Q: What is the target, and where does the binder sit?

A: It is ribonuclease P/MRP protein subunit POP5 from hard ticks (Ixodidae). The binder, a nanobody, covers a mostly helical patch of aromatic and charged residues. All structures and outcomes here are computed predictions, not measurements.

Q: Here is the target: MVRLKHRYILVEILWKDWQNPSIHQLPVAEEDIYGSVRNAIQYLHGEFGVGVTRFHLTIKFFNPYTRVFLLRTRRGAHTLTLSALPFVTKIKDDAATLRVLKLAGTIRSCLKFLKKYDCAVMLDVLNRAVSAEAKRQAKEKIAEVYASMETTKGGIRPM

And the starting nanobody, numbered sequentially: DVQLVESGGGLVQAGGSLRLSCAASGFTVSDYFMYWGRQAPGKGREWVSDINYKYDTGYYASSVKGRFTISRDNAKNTLYLQMNNLKPEDTALYYCVKVDEPDDYYTPAVWGQGTQVTVSS

Predicted complex (target, then binder):
Amino acid sequence: MVRLKHRYILVEILWKDWQNPSIHQLPVAEEDIYGSVRNAIQYLHGEFGVGVTRFHLTIKFFNPYTRVFLLRTRRGAHTLTLSALPFVTKIKDDAATLRVLKLAGTIRSCLKFLKKYDCAVMLDVLNRAVSAEAKRQAKEKIAEVYASMETTKGGIRPM
Amino acid sequence: DVQLVESGGGLVQAGGSLRLSCAASGFTVSDYFMYWGRQAPGKGREWVSDINYKYDTGYYASSVKGRFTISRDNAKNTLYLQMNNLKPEDTALYYCVKVDEPDDYYTPAVWGQGTQVTVSS
């Protein structure tokens, strides 16, 4: 039995509203993201690139509220997957681009990074709050994020 | 054990249609990546279409896109390939393949014997 080695790519979706987010939950499913990534691989690397990646390309999780997903790809072929991500220009019917946050050999390493990343975003929201009410709302959001992190940390959602 | 049995091939005139079936035993088709391939006489094997077990979305080679449709019936544990507007260049032995989910361990692919499709002009 030969153990397969994978690479994990933590990716943020920059939706069309990324500078002034107005949408709470992205209106797309994992399948839409998978299709966009696969189409970008075909665009950049042709059917050869799709042929070496397609059976090892998997979305491990997607959080439509934080707009982050974790992409699994096989080691070696991961350079084809990674190089194609900047060529995603839409997801489903809406303009979007992708930002790579982390490339790692384990899911745990990506989740560790994501925890720090989410905490930094929440601290920035707190620092920008100008009223007692805004600060209280921001603290409630941080508590929700920590609760969500506990659920995500407990496991990658089964497929 | 694990077996794949293709059927539905035959002789058809150009412009015609066929529906291929791949009956699986020993595993559940909705748990694995599966694909259709073909091999024309004197040529190498060619990927035709695959279906992601997770999403039910089909993907196709450019030569067949718009004409072929992959699907599966989980109740019958069967993978299908609907082939419309057939052309002489589609003449080949068509086979289905079970591919393991890309996880921590490699497992060899399982192949069917294939079903012959012959398209006359």

The first trial puts tryptophan in place of Phe33 in CDR1, with aspartate in place of Glu101 and lysine in place of Ala109 in CDR3. What happens?

A: Predicted affinity is higher, making this the baseline. The pose shifts, and the larger ring reaches target Tyr34 as well as Phe55. The other two positions hardly engage, though no swap is isolated.

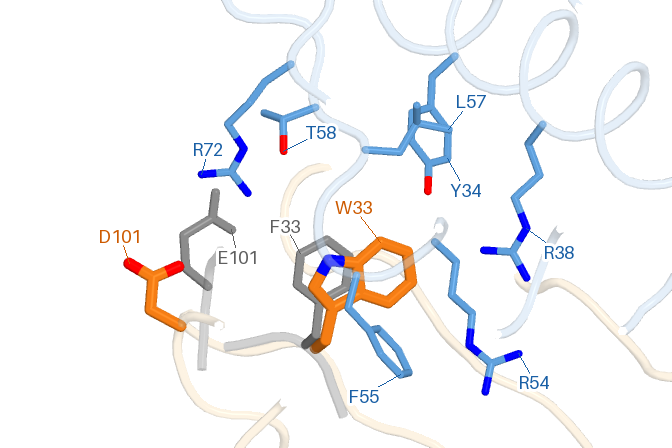
Tryptophan in place of Phe33 and aspartate in place of Glu101 (old gray, new orange), with target Tyr34, Phe55 and Arg72 (blue). Throughout, dashed lines are the polar contacts of just the one model drawn; the description keeps to bonds found in a majority of the models.

Q: What about histidine in place of Tyr55 in CDR2 and threonine in place of Pro102 in CDR3?

A: They are predicted to be harmless; the baseline stays. In a shifted pose, histidine hydrogen-bonds to target Glu31 instead of Glu30, and threonine leaves target His56. New contacts elsewhere may compensate.

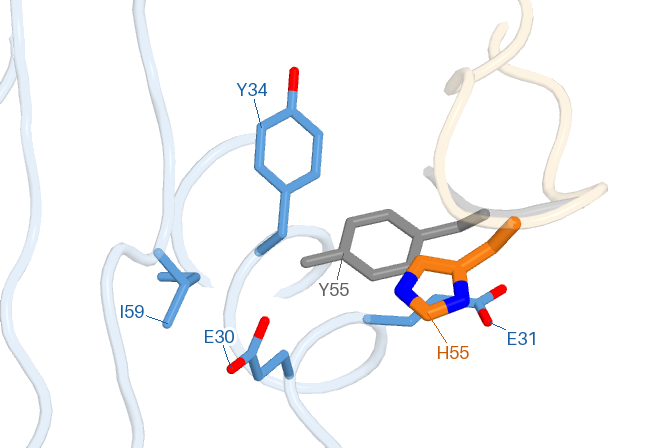
Histidine in place of Tyr55, with target Glu30, Glu31 and Tyr34.

Q: And isoleucine in place of Asn52 in CDR2, with tyrosine in place of Asp104 and glutamate in place of Tyr105 in CDR3?

A: Predicted affinity hardly moves, so none is kept. Isoleucine rests against target Tyr34 and the others reach the target's N-terminus, yet these added contacts bring no evident benefit.

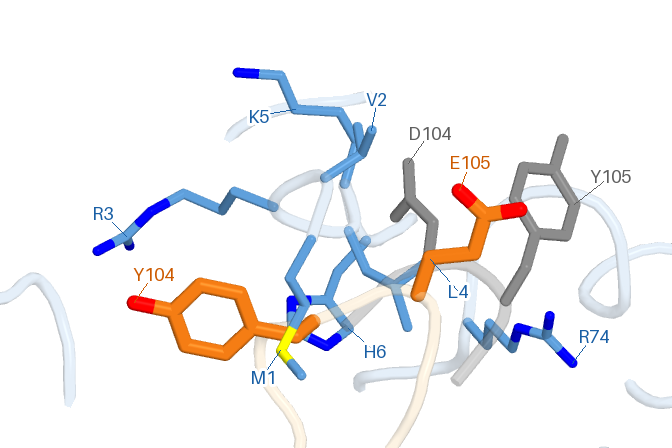
Tyrosine in place of Asp104 and glutamate in place of Tyr105, with target Met1, Val2 and Leu4.

Q: How does proline in place of Tyr53 in CDR2 fare?

A: It is computed to be favorable and is kept. Neither residue contacts the target steadily, so proline may help by stiffening the loop. Elsewhere, binder Asp104 gains a salt bridge to target Lys5, and binder Thr107 a hydrogen bond to target His56.

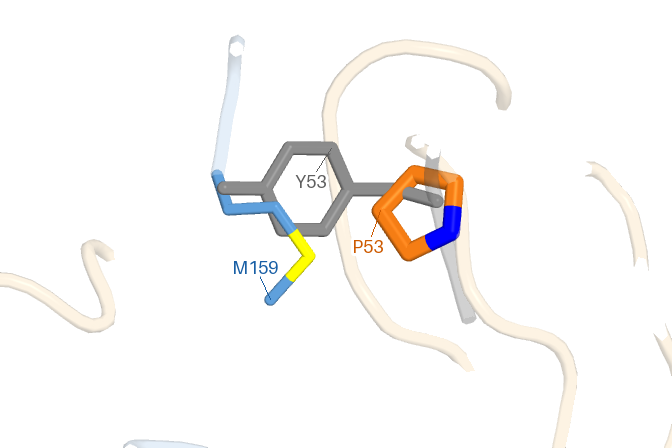
Proline in place of Tyr53, with target Met159.

Q: What about leucine in place of Tyr35 in CDR1 and glutamate in place of Tyr105?

A: The pair is superior by the score and joins the baseline. Leucine still meets target Phe55, while glutamate gives up tyrosine's hold on target Lys5 and Arg74. The two bonds just gained disappear, but binder Trp33, Trp47 and Tyr60 pick up target Arg54, Val50 and Gln42, respectively, suggesting closer seating on the helices.

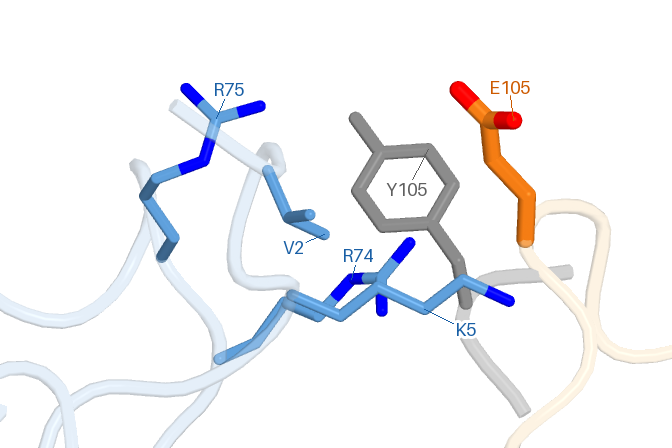
Glutamate in place of Tyr105, with target Lys5 and Arg74.

Q: And phenylalanine in place of Asn52 with arginine in place of Tyr55?

A: Predicted affinity is far lower. Phenylalanine meets target Tyr34 and arginine pairs with target Glu31, but tyrosine's contacts with target Glu30 and Tyr34 vanish. The pose shifts, and binder Trp33 and Trp47 lose their new packing.

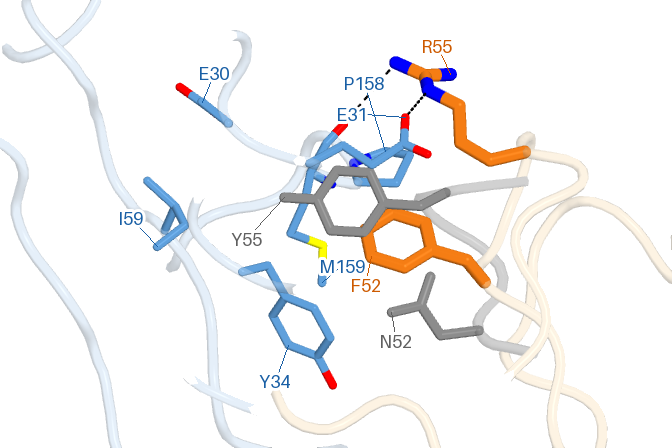
Phenylalanine in place of Asn52 and arginine in place of Tyr55, with target Glu30, Glu31 and Tyr34.

Q: What of glutamate in place of Asp104 and tyrosine in place of Glu105?

A: That is computed to be unfavorable. Tyrosine hydrogen-bonds to target Arg3, which glutamate only grazes. Binder Pro102 loses its backbone bond to target His56 and binder Thr107 leaves target Phe55, perhaps outweighing the gains.

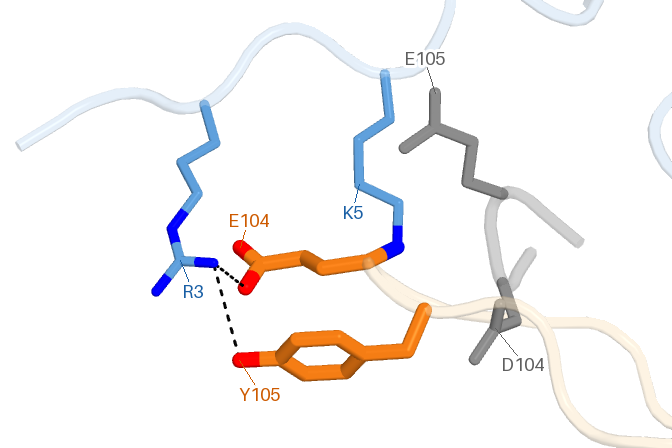
Glutamate in place of Asp104 and tyrosine in place of Glu105, with target Arg3 and Lys5, the old binder overlaid on the new pose.

Q: And lysine in place of Glu105?

A: It is predicted to be harmless, and the baseline stands. Lysine adds a backbone hydrogen bond to target Val2. The tolerated reversal suggests that charge matters little here.

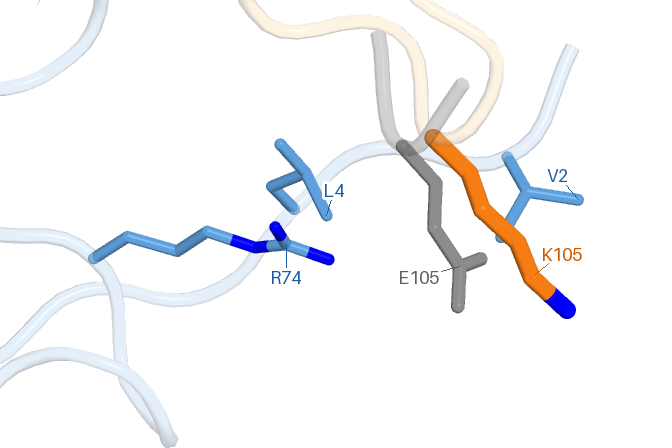
Lysine in place of Glu105, with target Val2 and Arg74.

Q: In CDR2, what about glutamate in place of Asp50, isoleucine in place of Asn52 and tyrosine in place of Lys54?

A: This trial is far inferior by the score. Glutamate keeps the salt bridges to target Arg38 and Arg54, but lysine's bridge to target Glu30 goes and the pose shifts. Isoleucine is tolerated in an earlier combination, so the lost charge or longer acid seems the likelier cause.

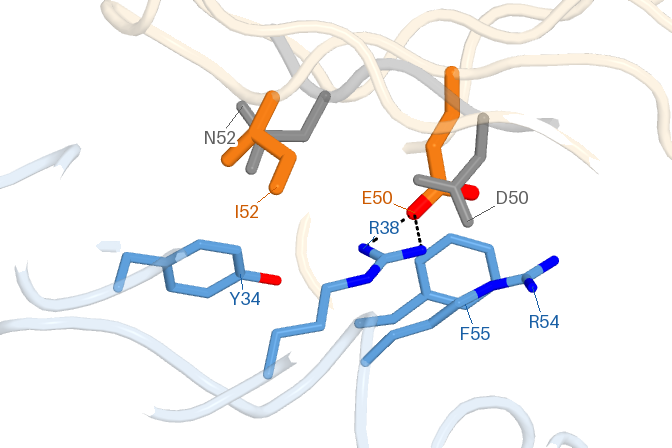
Glutamate in place of Asp50 and isoleucine in place of Asn52, with target Tyr34, Arg38 and Arg54.

Q: And histidine in place of Tyr55, asparagine in place of Pro102 and histidine in place of Asp103?

A: Together they are predicted to be harmful. CDR3 loses proline's contacts with target Phe55 and His56, and aspartate's salt bridge to target Arg72. These losses probably matter more than binder His55, which again bonds to target Glu31.

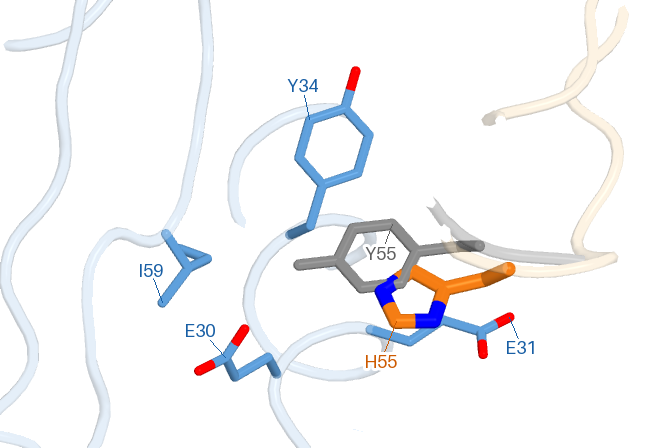
Histidine in place of Tyr55, with target Glu30 and Glu31.

Q: How about isoleucine in place of Thr107 in CDR3?

A: It is level by the score and is not kept. Both branched side chains lie against target Phe55, and reaching target His56 adds no clear advantage.

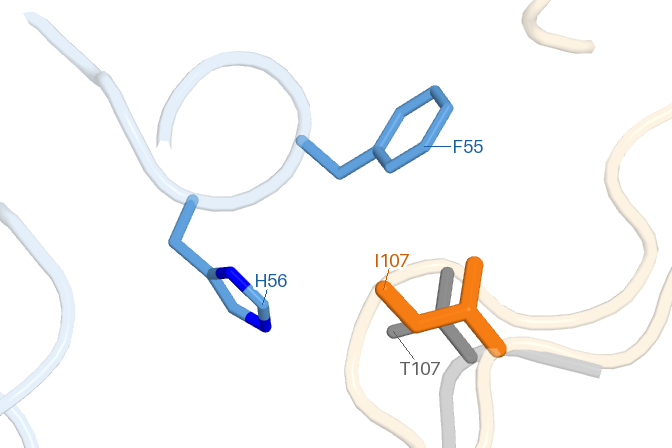
Isoleucine in place of Thr107, with target Phe55 and His56.

Q: And arginine in place of Lys54?

A: Predicted affinity is about the same, so lysine stays. Arginine preserves the salt bridge to target Glu30 and adds a bond to the backbone of target Ile59. Positive charge seems to be what counts.

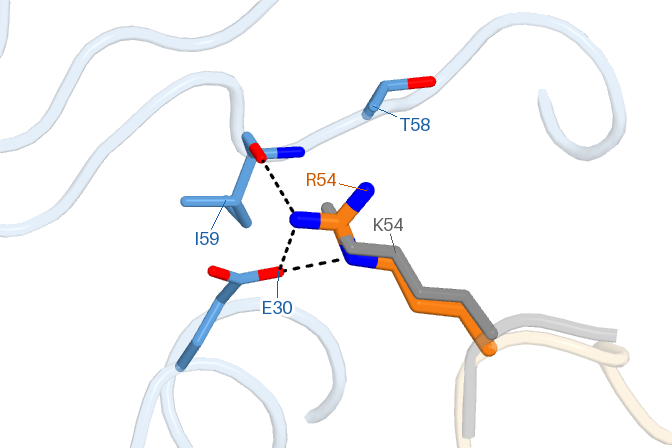
Arginine in place of Lys54, with target Glu30 and Ile59.

Q: What about tyrosine in place of both Trp33 and Asp103?

A: That is computed to be strongly unfavorable. Binder Tyr33 keeps target Phe55 and hydrogen-bonds to target Arg38, but no longer covers target Arg54. Binder Tyr103 leans on target Arg72 without a salt bridge. Either loss could contribute.

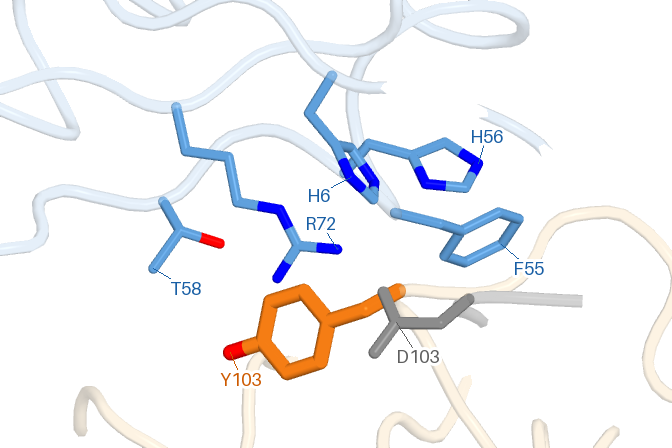
Tyrosine in place of Asp103, with target His56 and Arg72.

Q: And threonine in place of Lys54 with glutamine in place of Tyr59, both in CDR2?

A: Predicted affinity is much lower, and no reliable pose emerges. The swaps remove the charge facing target Glu30 and the ring lying across target Tyr34, Gly35 and Arg38, plausibly two anchors.

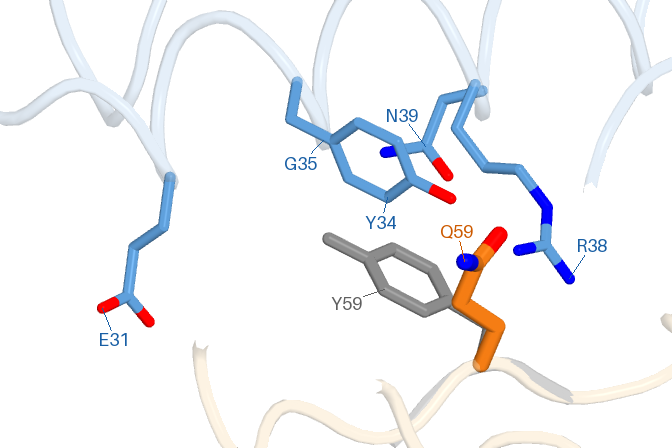
Glutamine in place of Tyr59, overlaid on the earlier pose, with target Tyr34 and Arg38.

Q: What of phenylalanine in place of both Asn52 and Tyr59, with glutamate in place of Lys54?

A: They are predicted to be very harmful. The pose is too uncertain to read contacts from, but an acid facing target Glu30 could turn attraction into repulsion.

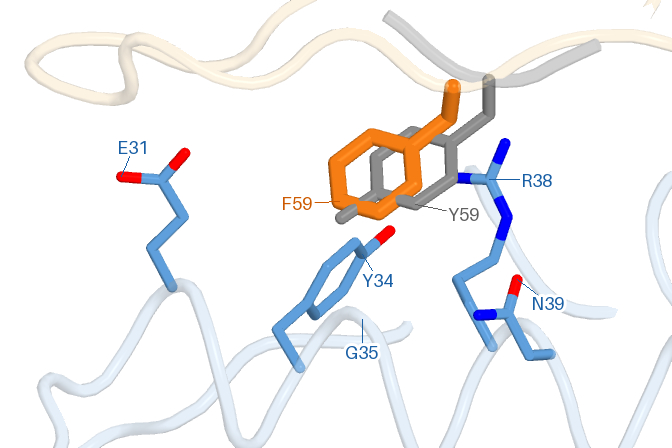
Phenylalanine in place of Tyr59, with target Tyr34 and Arg38.

Q: And phenylalanine in place of Tyr59 alone?

A: It is computed to be neutral, leaving the baseline unchanged. The ring still covers target Tyr34, Gly35 and Arg38, so the hydroxyl looks dispensable. That points to the other two swaps for the previous drop.

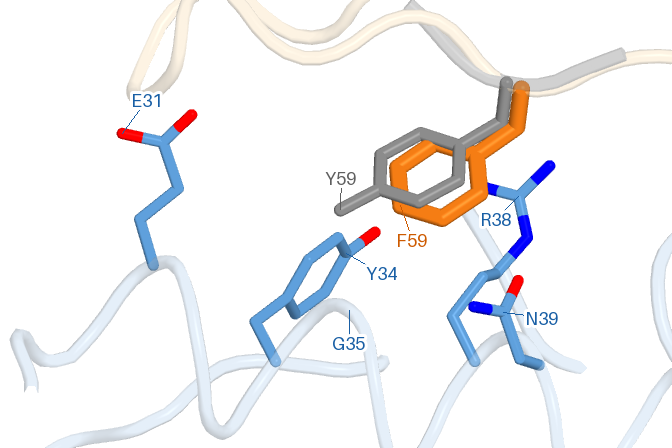
Phenylalanine in place of Tyr59, with target Tyr34, Gly35 and Arg38.

Q: How about glutamine in place of Leu35, serine in place of Asp50 and lysine in place of Glu105?

A: By the score this is far inferior, with no dependable pose. Lysine alone is tolerated, so the likely causes are a polar group beside target Phe55, the missing acid between target Arg38 and Arg54, or both.

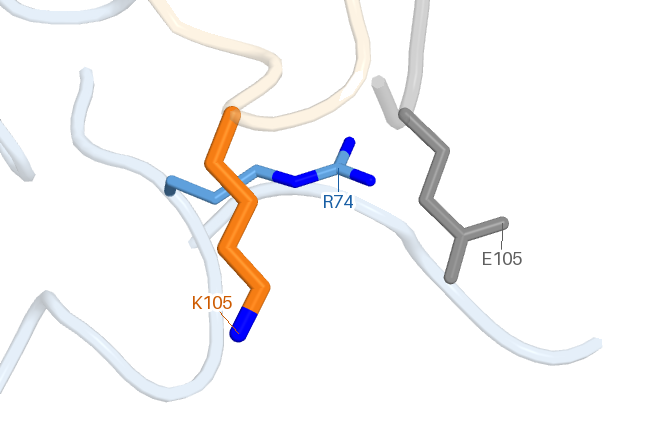
Lysine in place of Glu105, overlaid on the earlier pose, with target Arg74.

Q: And leucine in place of Trp33?

A: Predicted affinity is far lower. Leucine still touches target Arg54 and Phe55, but binder Leu35 leaves target Phe55, and CDR3 loses bonds to target His56 and Arg72 while forming other contacts. The broad indole may hold its neighbors in position.

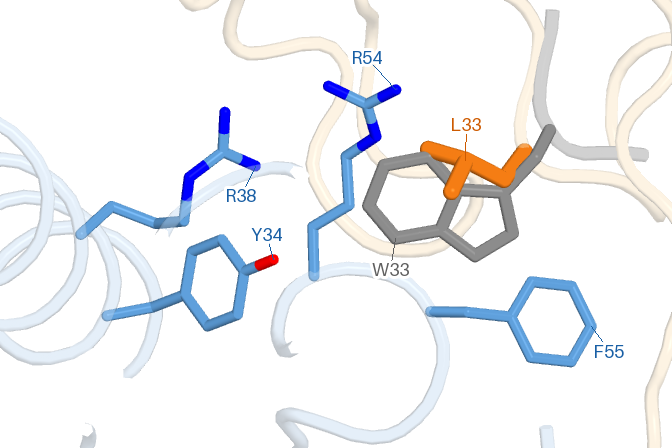
Leucine in place of Trp33, with target Arg54 and Phe55.

Q: Which design comes out best?

A: The baseline from the fifth trial, carrying Trp33, Leu35, Pro53, Asp101, Glu105 and Lys109. Its predicted affinity is far higher than the start's, and its interface is confidently modelled.

Its sequence is: DVQLVESGGGLVQAGGSLRLSCAASGFTVSDYWMLWGRQAPGKGREWVSDINPKYDTGYYASSVKGRFTISRDNAKNTLYLQMNNLKPEDTALYYCVKVDDPDDEYTPKVWGQGTQVTVSS

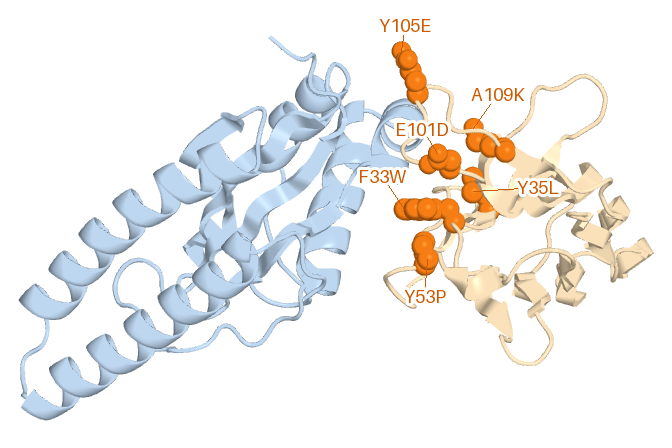
The final complex, target pale blue and binder pale orange, with side chains that differ from the start as orange spheres.

Q: What does this target want from a binder?

A: The predictions favor a hydrophobic cluster around target Phe55, built from binder Trp33, Leu35, Val99 and Pro102, with the clearest evidence for tryptophan. They favor matched charges: binder Asp50 between target Arg38 and Arg54, lysine or arginine at binder position 54 facing target Glu30, and binder Asp103 beside target Arg72. Aromatic rings at binder positions 55 and 59 suit the helix around target Tyr34, and proline suits binder position 53.

They argue against shrinking Trp33 and against disturbing those charge pairs, though the latter evidence comes from combined swaps. Extra contacts with the target's N-terminus bring no predicted gain.